# Substitutions in a minibinder directed at a Thermodesulfobacteriota phosphoesterase

A tryptophan flanked by glycines marks a surface loop of the target, a phosphoesterase from Thermodesulfobacteriota. A helical minibinder of 83 residues was modelled against this site. All structures and outcomes were computational predictions, not measurements.

Target sequence: MLKIGVLSDTHIRQAMRHGDFLDALDGRLFRDAEVILHAGDLVDHDLLNIFAPRVVHAVRGNMDSPAVALPVRKVFEVSGFRFGLIHGWGPPEGLGTRVLREFDADSLDCLVYGHSHMPDCRRLNDMLLFNPGSATSPRGGFPPSVGMLEVDDSGIRGRIVSLDDQRF

Starting binder: RLEEIIEKVREAARRIDTDDPELRAQGLALLSYVEGMVRRYGAEAFYDAINDARTLALLRMPDDPEKVAFLFALLREVEEAVQ

Backbone model:
Amino acid sequence: MLKIGVLSDTHIRQAMRHGDFLDALDGRLFRDAEVILHAGDLVDHDLLNIFAPRVVHAVRGNMDSPAVALPVRKVFEVSGFRFGLIHGWGPPEGLGTRVLREFDADSLDCLVYGHSHMPDCRRLNDMLLFNPGSATSPRGGFPPSVGMLEVDDSGIRGRIVSLDDQRF
Amino acid sequence: RLEEIIEKVREAARRIDTDDPELRAQGLALLSYVEGMVRRYGAEAFYDAINDARTLALLRMPDDPEKVAFLFALLREVEEAVQ
Repeated sequence: MLKIGVLSDTHIRQAMRHGDFLDALDGRLFRDAEVILHAGDLVDHDLLNIFAPRVVHAVRGNMDSPAVALPVRKVFEVSGFRFGLIHGWGPPEGLGTRVLREFDADSLDCLVYGHSHMPDCRRLNDMLLFNPGSATSPRGGFPPSVGMLEVDDSGIRGRIVSLDDQRF
Repeated sequence: RLEEIIEKVREAARRIDTDDPELRAQGLALLSYVEGMVRRYGAEAFYDAINDARTLALLRMPDDPEKVAFLFALLREVEEAVQ
């Protein structure tokens, strides 16, 4: 069983000022996570260093500086499964299927996206479509949230982890 | 205010200055996206629509920084004209 911690739309401008939150996240919810995914809108890119030495995959969101060396979309493998990672654009209606079209040439087992600040965890055929929501700026009446993905020989499973149900 | 923003977007579309037909088509597509968002969601959607268009430029021209720079300059001109 491999665990993946998933974040998006954190909008943290000074990572050093959020140390207590990030330490609790890293030391409790993501303690056993071997891989971290961030679907964009970080905004302080030093955030990614907090999860070292774990493998971190991140993409550029609309609030991230274009000068930062983050890709707009990413395809990678974890435990032999193929993942897509993208932030997204446009209104929340139909967003998940809209961003999936950017991966038409890729055979994905899981697509992780952000942008809407609203969690999503659905199967489209054999592919998991996953948005962790926002830990800091939730929208649509959802609580603040992060994601957890679990990978084993049988496939990929996802959970939305509500921070209102955690002791933060 | 809505009509003013749409006029600025359409003026930019008429003024796209490139000999590259793919780049012209991409510029037109981005401006059409911005116009559509403003028409559907109102003038307050303008800056979000511009940011969406920047993301789309990066997605459509992933290995061509000069073309991305051209499209970003086009979007900046519209953004400044609306201010």

Each variant was made from the current lead, initially the starting binder.

## Leu56Ile, Leu59Asn and Arg60Asp

On binder helix 3, Leu56 rested on target Trp89, Leu59 lay against target Val72, Arg73, Ile86, Trp89 and Glu102, and Arg60 formed a salt bridge with that glutamate. Once these substitutions were made, the predicted interaction was severely undermined. No reliable pose emerged, plausibly because hydrophobic contact was lost and an acid now faced an acid.

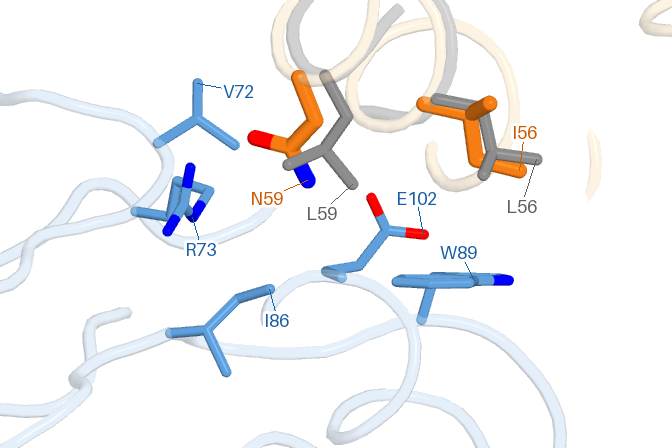
Leu59Asn and Leu56Ile overlaid on the earlier pose, with old side chains gray, new ones orange, and target Val72, Trp89 and Glu102 blue. Each close-up shows one of several predicted models, with close polar atoms joined by dashes; the description keeps to bonds found in a majority of the models.

## Leu2Lys and Thr55Phe

Binder Leu2, in helix 1, had no stable target contact, while Thr55, in helix 3, grazed target Asn62, Val72 and Gly88. The pair made for a much worse predicted binder, whose placement was uncertain. The ring may have crowded the interface, or the lysine may have disturbed the binder's fold.

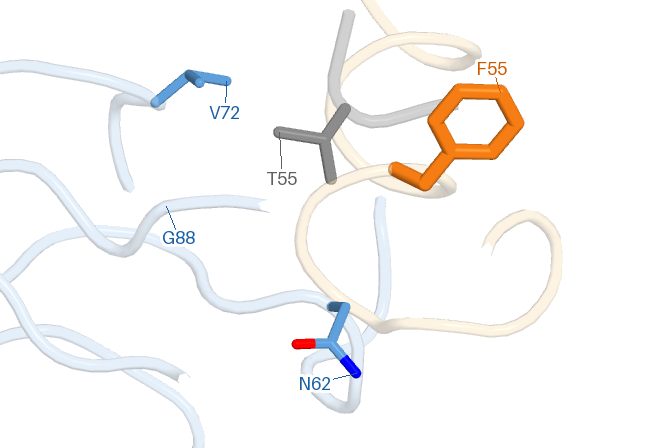
Thr55Phe overlaid on the earlier pose, beside target Asn62, Val72 and Gly88.

## Tyr33Val, Leu56Phe and Leu58Val

Binder Tyr33, in helix 2, joined Leu56 against target Trp89, and binder Leu58 touched target Val72. Predicted affinity following these substitutions turned out far lower. The complex had no dependable arrangement, perhaps because the surface receiving the tryptophan had been reshaped.

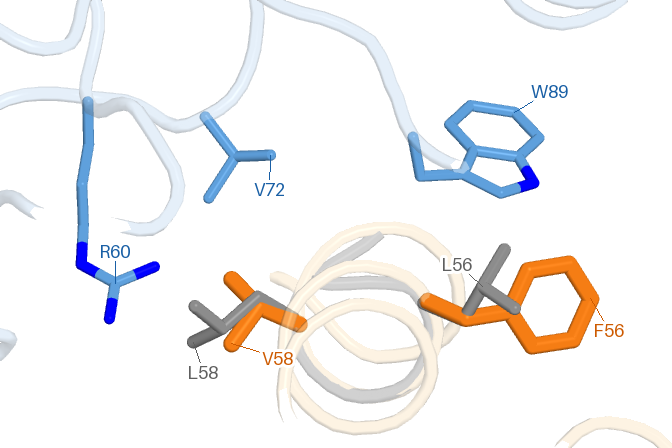
Leu58Val and Leu56Phe overlaid on the earlier pose, beside target Arg60, Val72 and Trp89.

## Thr55Leu and Arg76Glu

Binder Thr55 only brushed the target, and Arg76, in helix 4, had no consistent partner there. Replacing both tended to improve modelled binding, and this variant became the current lead. Leu55 lightly touched target Arg60 and Gly61 as well as the threonine's neighbours. Binder Asp52 gained a hydrogen bond to target Asn62, while Leu59 lost its packing against target Glu102. Leucine may have seated helix 3 better, although its effect was not isolated.

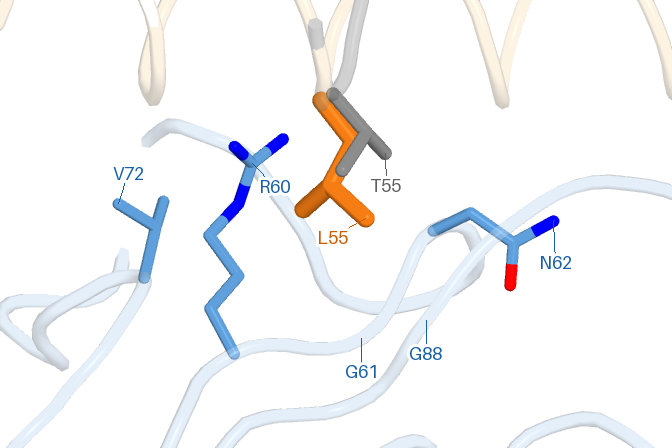
Thr55Leu with target Arg60, Gly61, Asn62, Val72 and Gly88.

## Tyr33Phe and Leu59Tyr

In the current lead, Tyr33 touched target Trp89 and hydrogen-bonded to the Gly90 backbone, while Leu59 met target Val72, Arg73 and Trp89. The variant was predicted to bind less strongly. Phe33 still packed but lacked the hydrogen bond. Tyr59 made hydrogen bonds with target Arg73 and Gly88, and binder Arg40 gained a salt bridge to target Glu93. These additions apparently failed to offset the missing hydroxyl at position 33 or the bulk at 59.

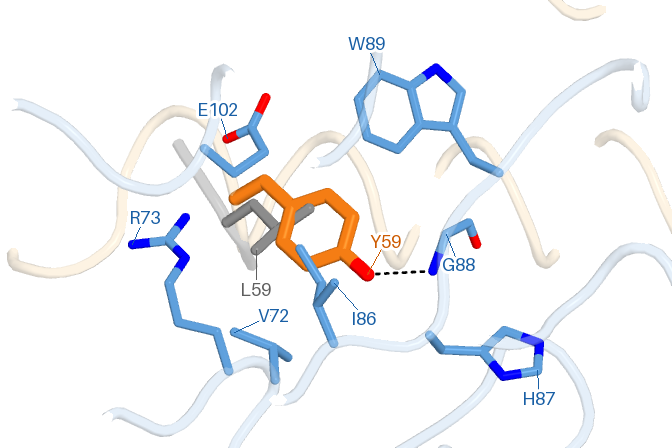
Leu59Tyr with target Val72, Arg73, Ile86, Gly88, Trp89 and Glu102.

## Tyr33Val, Tyr41Trp and Leu55Phe

Binder Tyr33 engaged target Trp89 and Gly90, Tyr41 leaned on target Pro91, and Leu55 made glancing contacts. Once all three were replaced, the computed interaction was weakened. Phe55 packed broadly, including against target Ile86 through Trp89, but Val33 and Trp41 had no lasting contacts. Binder Met37 left target Pro91, and Asp52 lost its bond to target Asn62. Disengagement of helix 2 probably outweighed the ring's packing.

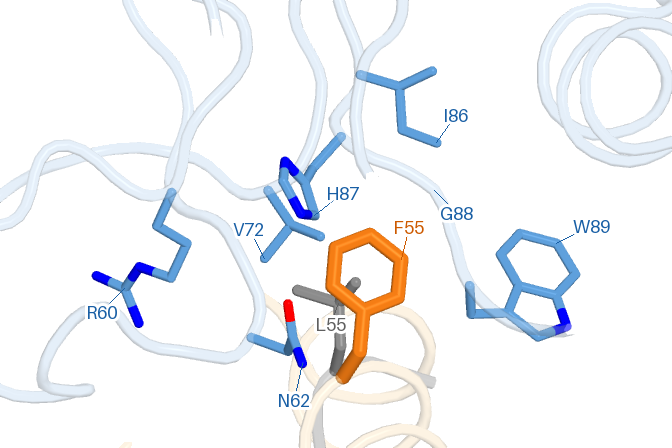
Leu55Phe with target Asn62, Val72, Ile86, His87, Gly88 and Trp89.

## Asp48Glu

Binder Asp48, in helix 3, skimmed target Asn62. Asp48Glu made for a better predicted binder and was carried forward. Glu48 lightly touched target His115 as well as Asn62. Its longer reach may have helped, though such faint contacts explained little.

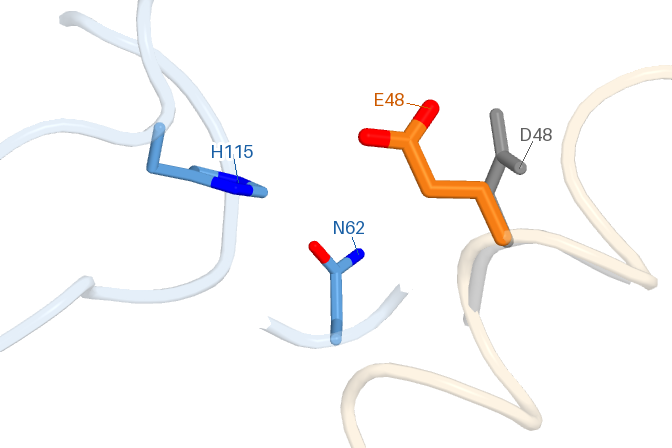
Asp48Glu with target Asn62 and His115.

## Asn51Gly

Binder Asn51, in helix 3, lay against target Asn62. Computed affinity following Asn51Gly turned out far lower, with no well-defined pose. Glycine removes side-chain packing and makes helices more flexible, and either effect could have mattered in this particular sequence.

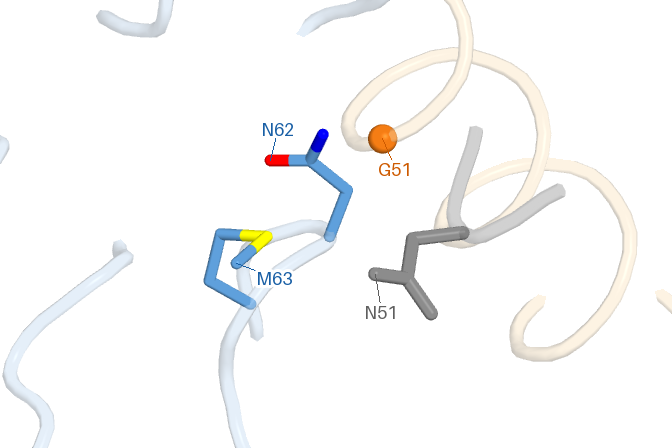
Asn51Gly overlaid on the earlier pose, beside target Asn62 and Met63.

## Glu48Thr

Binder Glu48 just reached target Asn62 and His115. Threonine here tended to worsen modelled binding, so glutamate stayed. Thr48 brushed only Asn62, as aspartate had, supporting the inference that length was useful.

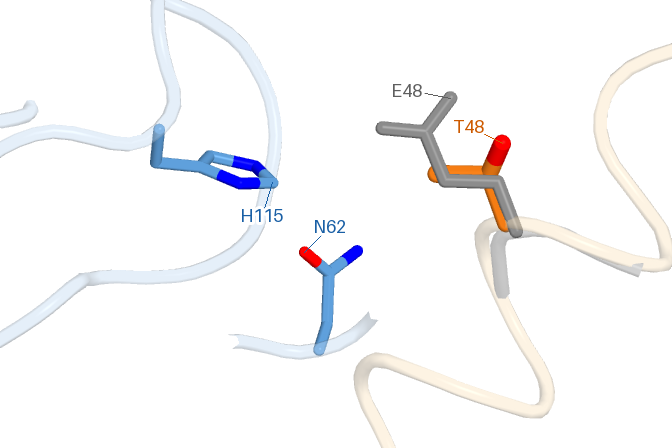
Glu48Thr with target Asn62 and His115.

## Met37Tyr, Asn51Ser and Asp52Ser

Binder Met37 contacted target Pro91, and Asn51 met target Asn62. Binder Asp52 lay against target Trp89 and hydrogen-bonded to Asn62 and the Gly90 backbone. The variant was expected to bind much less strongly and could not be placed reliably. Serine at 52 was perhaps too short to bridge the two target loops, though the other substitutions may have contributed.

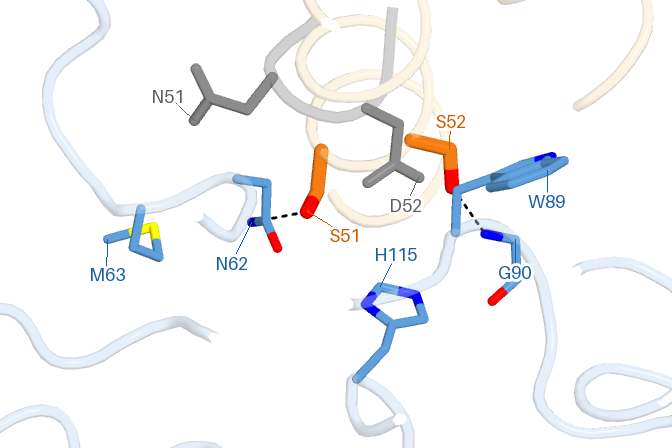
Asp52Ser and Asn51Ser with target Asn62, Met63, Trp89 and Gly90.

## Leu58Asn

Binder Leu58, in helix 3, rested against target Arg60 and Val72. Once Leu58Asn was made, the predicted interaction was strengthened, giving a new current lead. Asn58 kept the valine contact and hydrogen-bonded to target Arg60, while binder Leu55 shifted its packing from target Val72 to Gly61 and Asn62. An amide likely suited the arginine's polar end better than a hydrocarbon did.

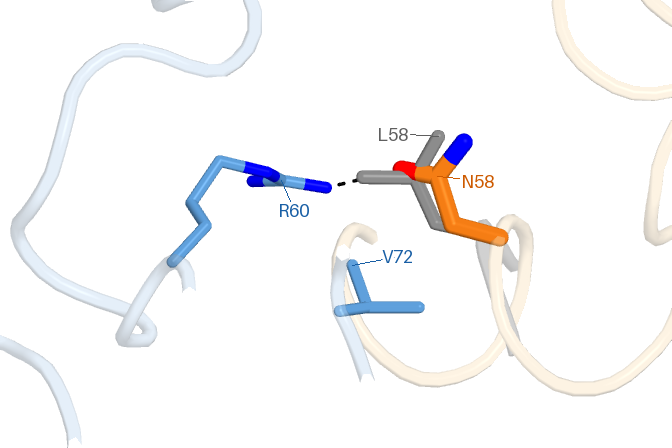
Leu58Asn with target Arg60 and Val72.

## Tyr33His, Arg40Ala and Asn51Gly

Binder Tyr33 engaged target Trp89 and Gly90, Arg40 had no persistent partner, and Asn51 touched target Asn62. Together the substitutions made for a better predicted binder, and all were retained. His33 and Gly51 only grazed the former partners. Binder Glu48 gained a hydrogen bond from its backbone to target Asn62 and packed against Met63, while binder Met37 moved from target Pro91 to Gly90. Glycine may have let helix 3 approach more closely, but given its poor result alone, it apparently depended on the accompanying changes.

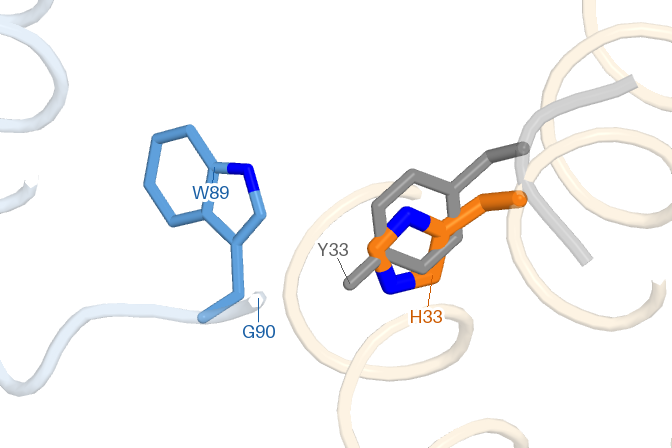
Tyr33His with target Trp89 and Gly90.

## Tyr41Ser, Asp52Glu and Leu55Val

Binder Tyr41 covered target Pro91, Asp52 bridged target Asn62 and Gly90, and Leu55 lay along target Arg60 through Asn62. Modelled affinity following these substitutions turned out far lower, and no trustworthy pose remained. The smaller side chains may have left gaps, and the longer acid may have misaligned the hydrogen bonds.

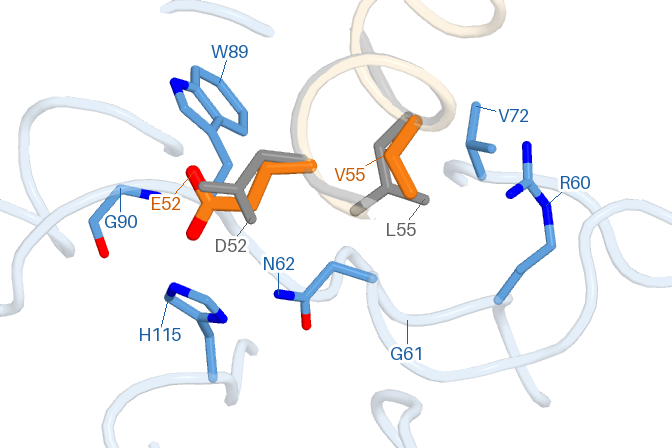
Leu55Val and Asp52Glu overlaid on the earlier pose, beside target Arg60, Asn62, Trp89 and Gly90.

## Leu55Met, Leu59Val and Arg60Lys

Binder Leu55 lined the target's Asn62 loop, Leu59 met target Val72, Arg73, Ile86 and Trp89, and binder Arg60 paired with target Glu102. This combination sharply worsened predicted binding, leaving the binder's position unresolved. Because charge and nonpolar character were conserved, side-chain shape probably mattered at one or more positions.

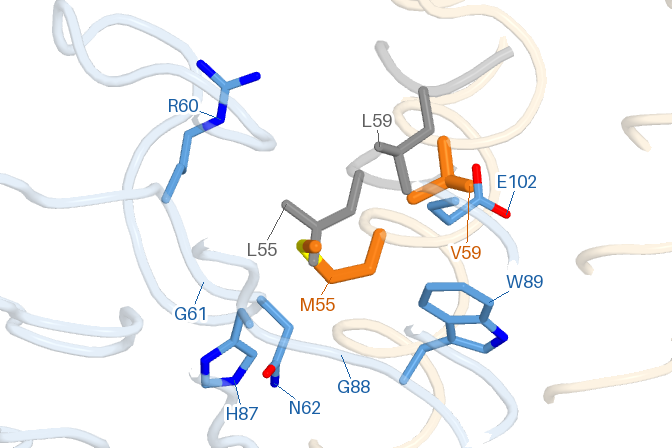
Leu55Met and Leu59Val with target Arg60, Asn62, Trp89 and Glu102.

## His33Asp and Asp52Asn

Binder His33 lightly touched target Trp89 and Gly90, while Asp52 hydrogen-bonded to target Asn62 and Gly90. The variant was predicted to bind far less strongly and had no settled pose. Asparagine exchanges an accepting oxygen for a donor group, which may have broken the bridge, although the new charge at 33 could also have been responsible.

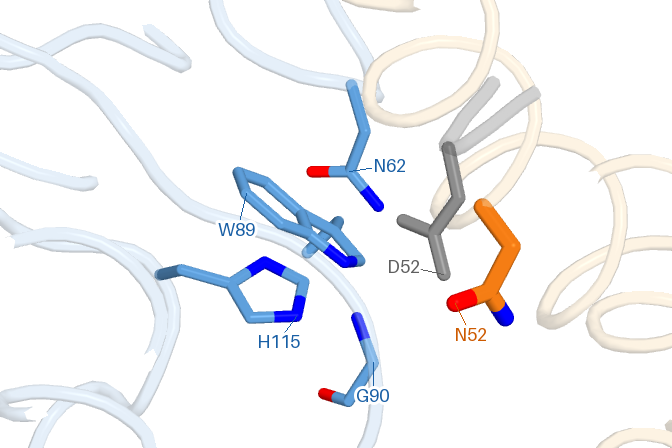
Asp52Asn overlaid on the earlier pose, beside target Asn62, Trp89, Gly90 and His115.

## The resulting design and the site's preferences

The best design was the Tyr33His, Arg40Ala and Asn51Gly variant, which also inherited Asp48Glu, Thr55Leu, Leu58Asn and Arg76Glu. Its predicted binding was far better than that of the starting binder, and its interface was modelled with confidence.

Final binder: RLEEIIEKVREAARRIDTDDPELRAQGLALLSHVEGMVRAYGAEAFYEAIGDARLLANLRMPDDPEKVAFLFALLEEVEEAVQ

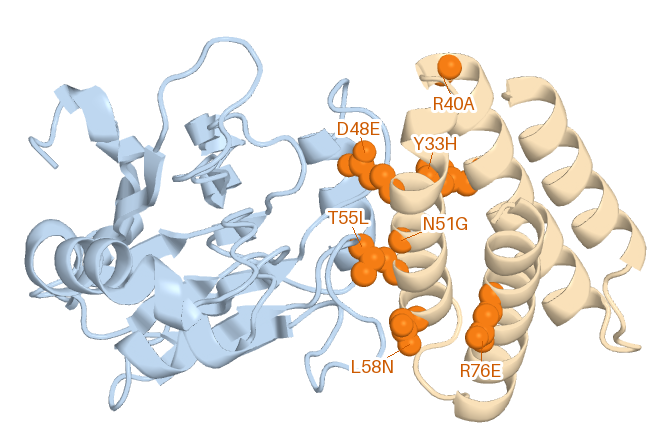
The final complex, with the target pale blue, the binder pale orange, and side chains differing from the start as orange spheres.

The predictions favored an interface carried by binder helix 3. They preferred aspartate at 52 to link target Asn62 and Gly90, glutamate over shorter residues at 48, and asparagine at 58 to hydrogen-bond with target Arg60. Leucine suited position 55, along the target's Asn62 loop, and positions 56 and 59, against target Trp89. Binder Arg60 supplied a positive charge opposite target Glu102. Around this core, binder Met37 and Tyr41 covered target Gly90 and Pro91, while the untested binder residues Arg54 and Phe72 met target Pro66.

The predictions disfavored variants that placed aromatic rings at binder positions 55, 56 or 59, shortened the leucines at 55 or 59, or replaced binder Asp52 or Arg60, although all of these changes were tested only in combinations. Glycine at 51 was disfavored alone and accepted alongside His33 and Ala40.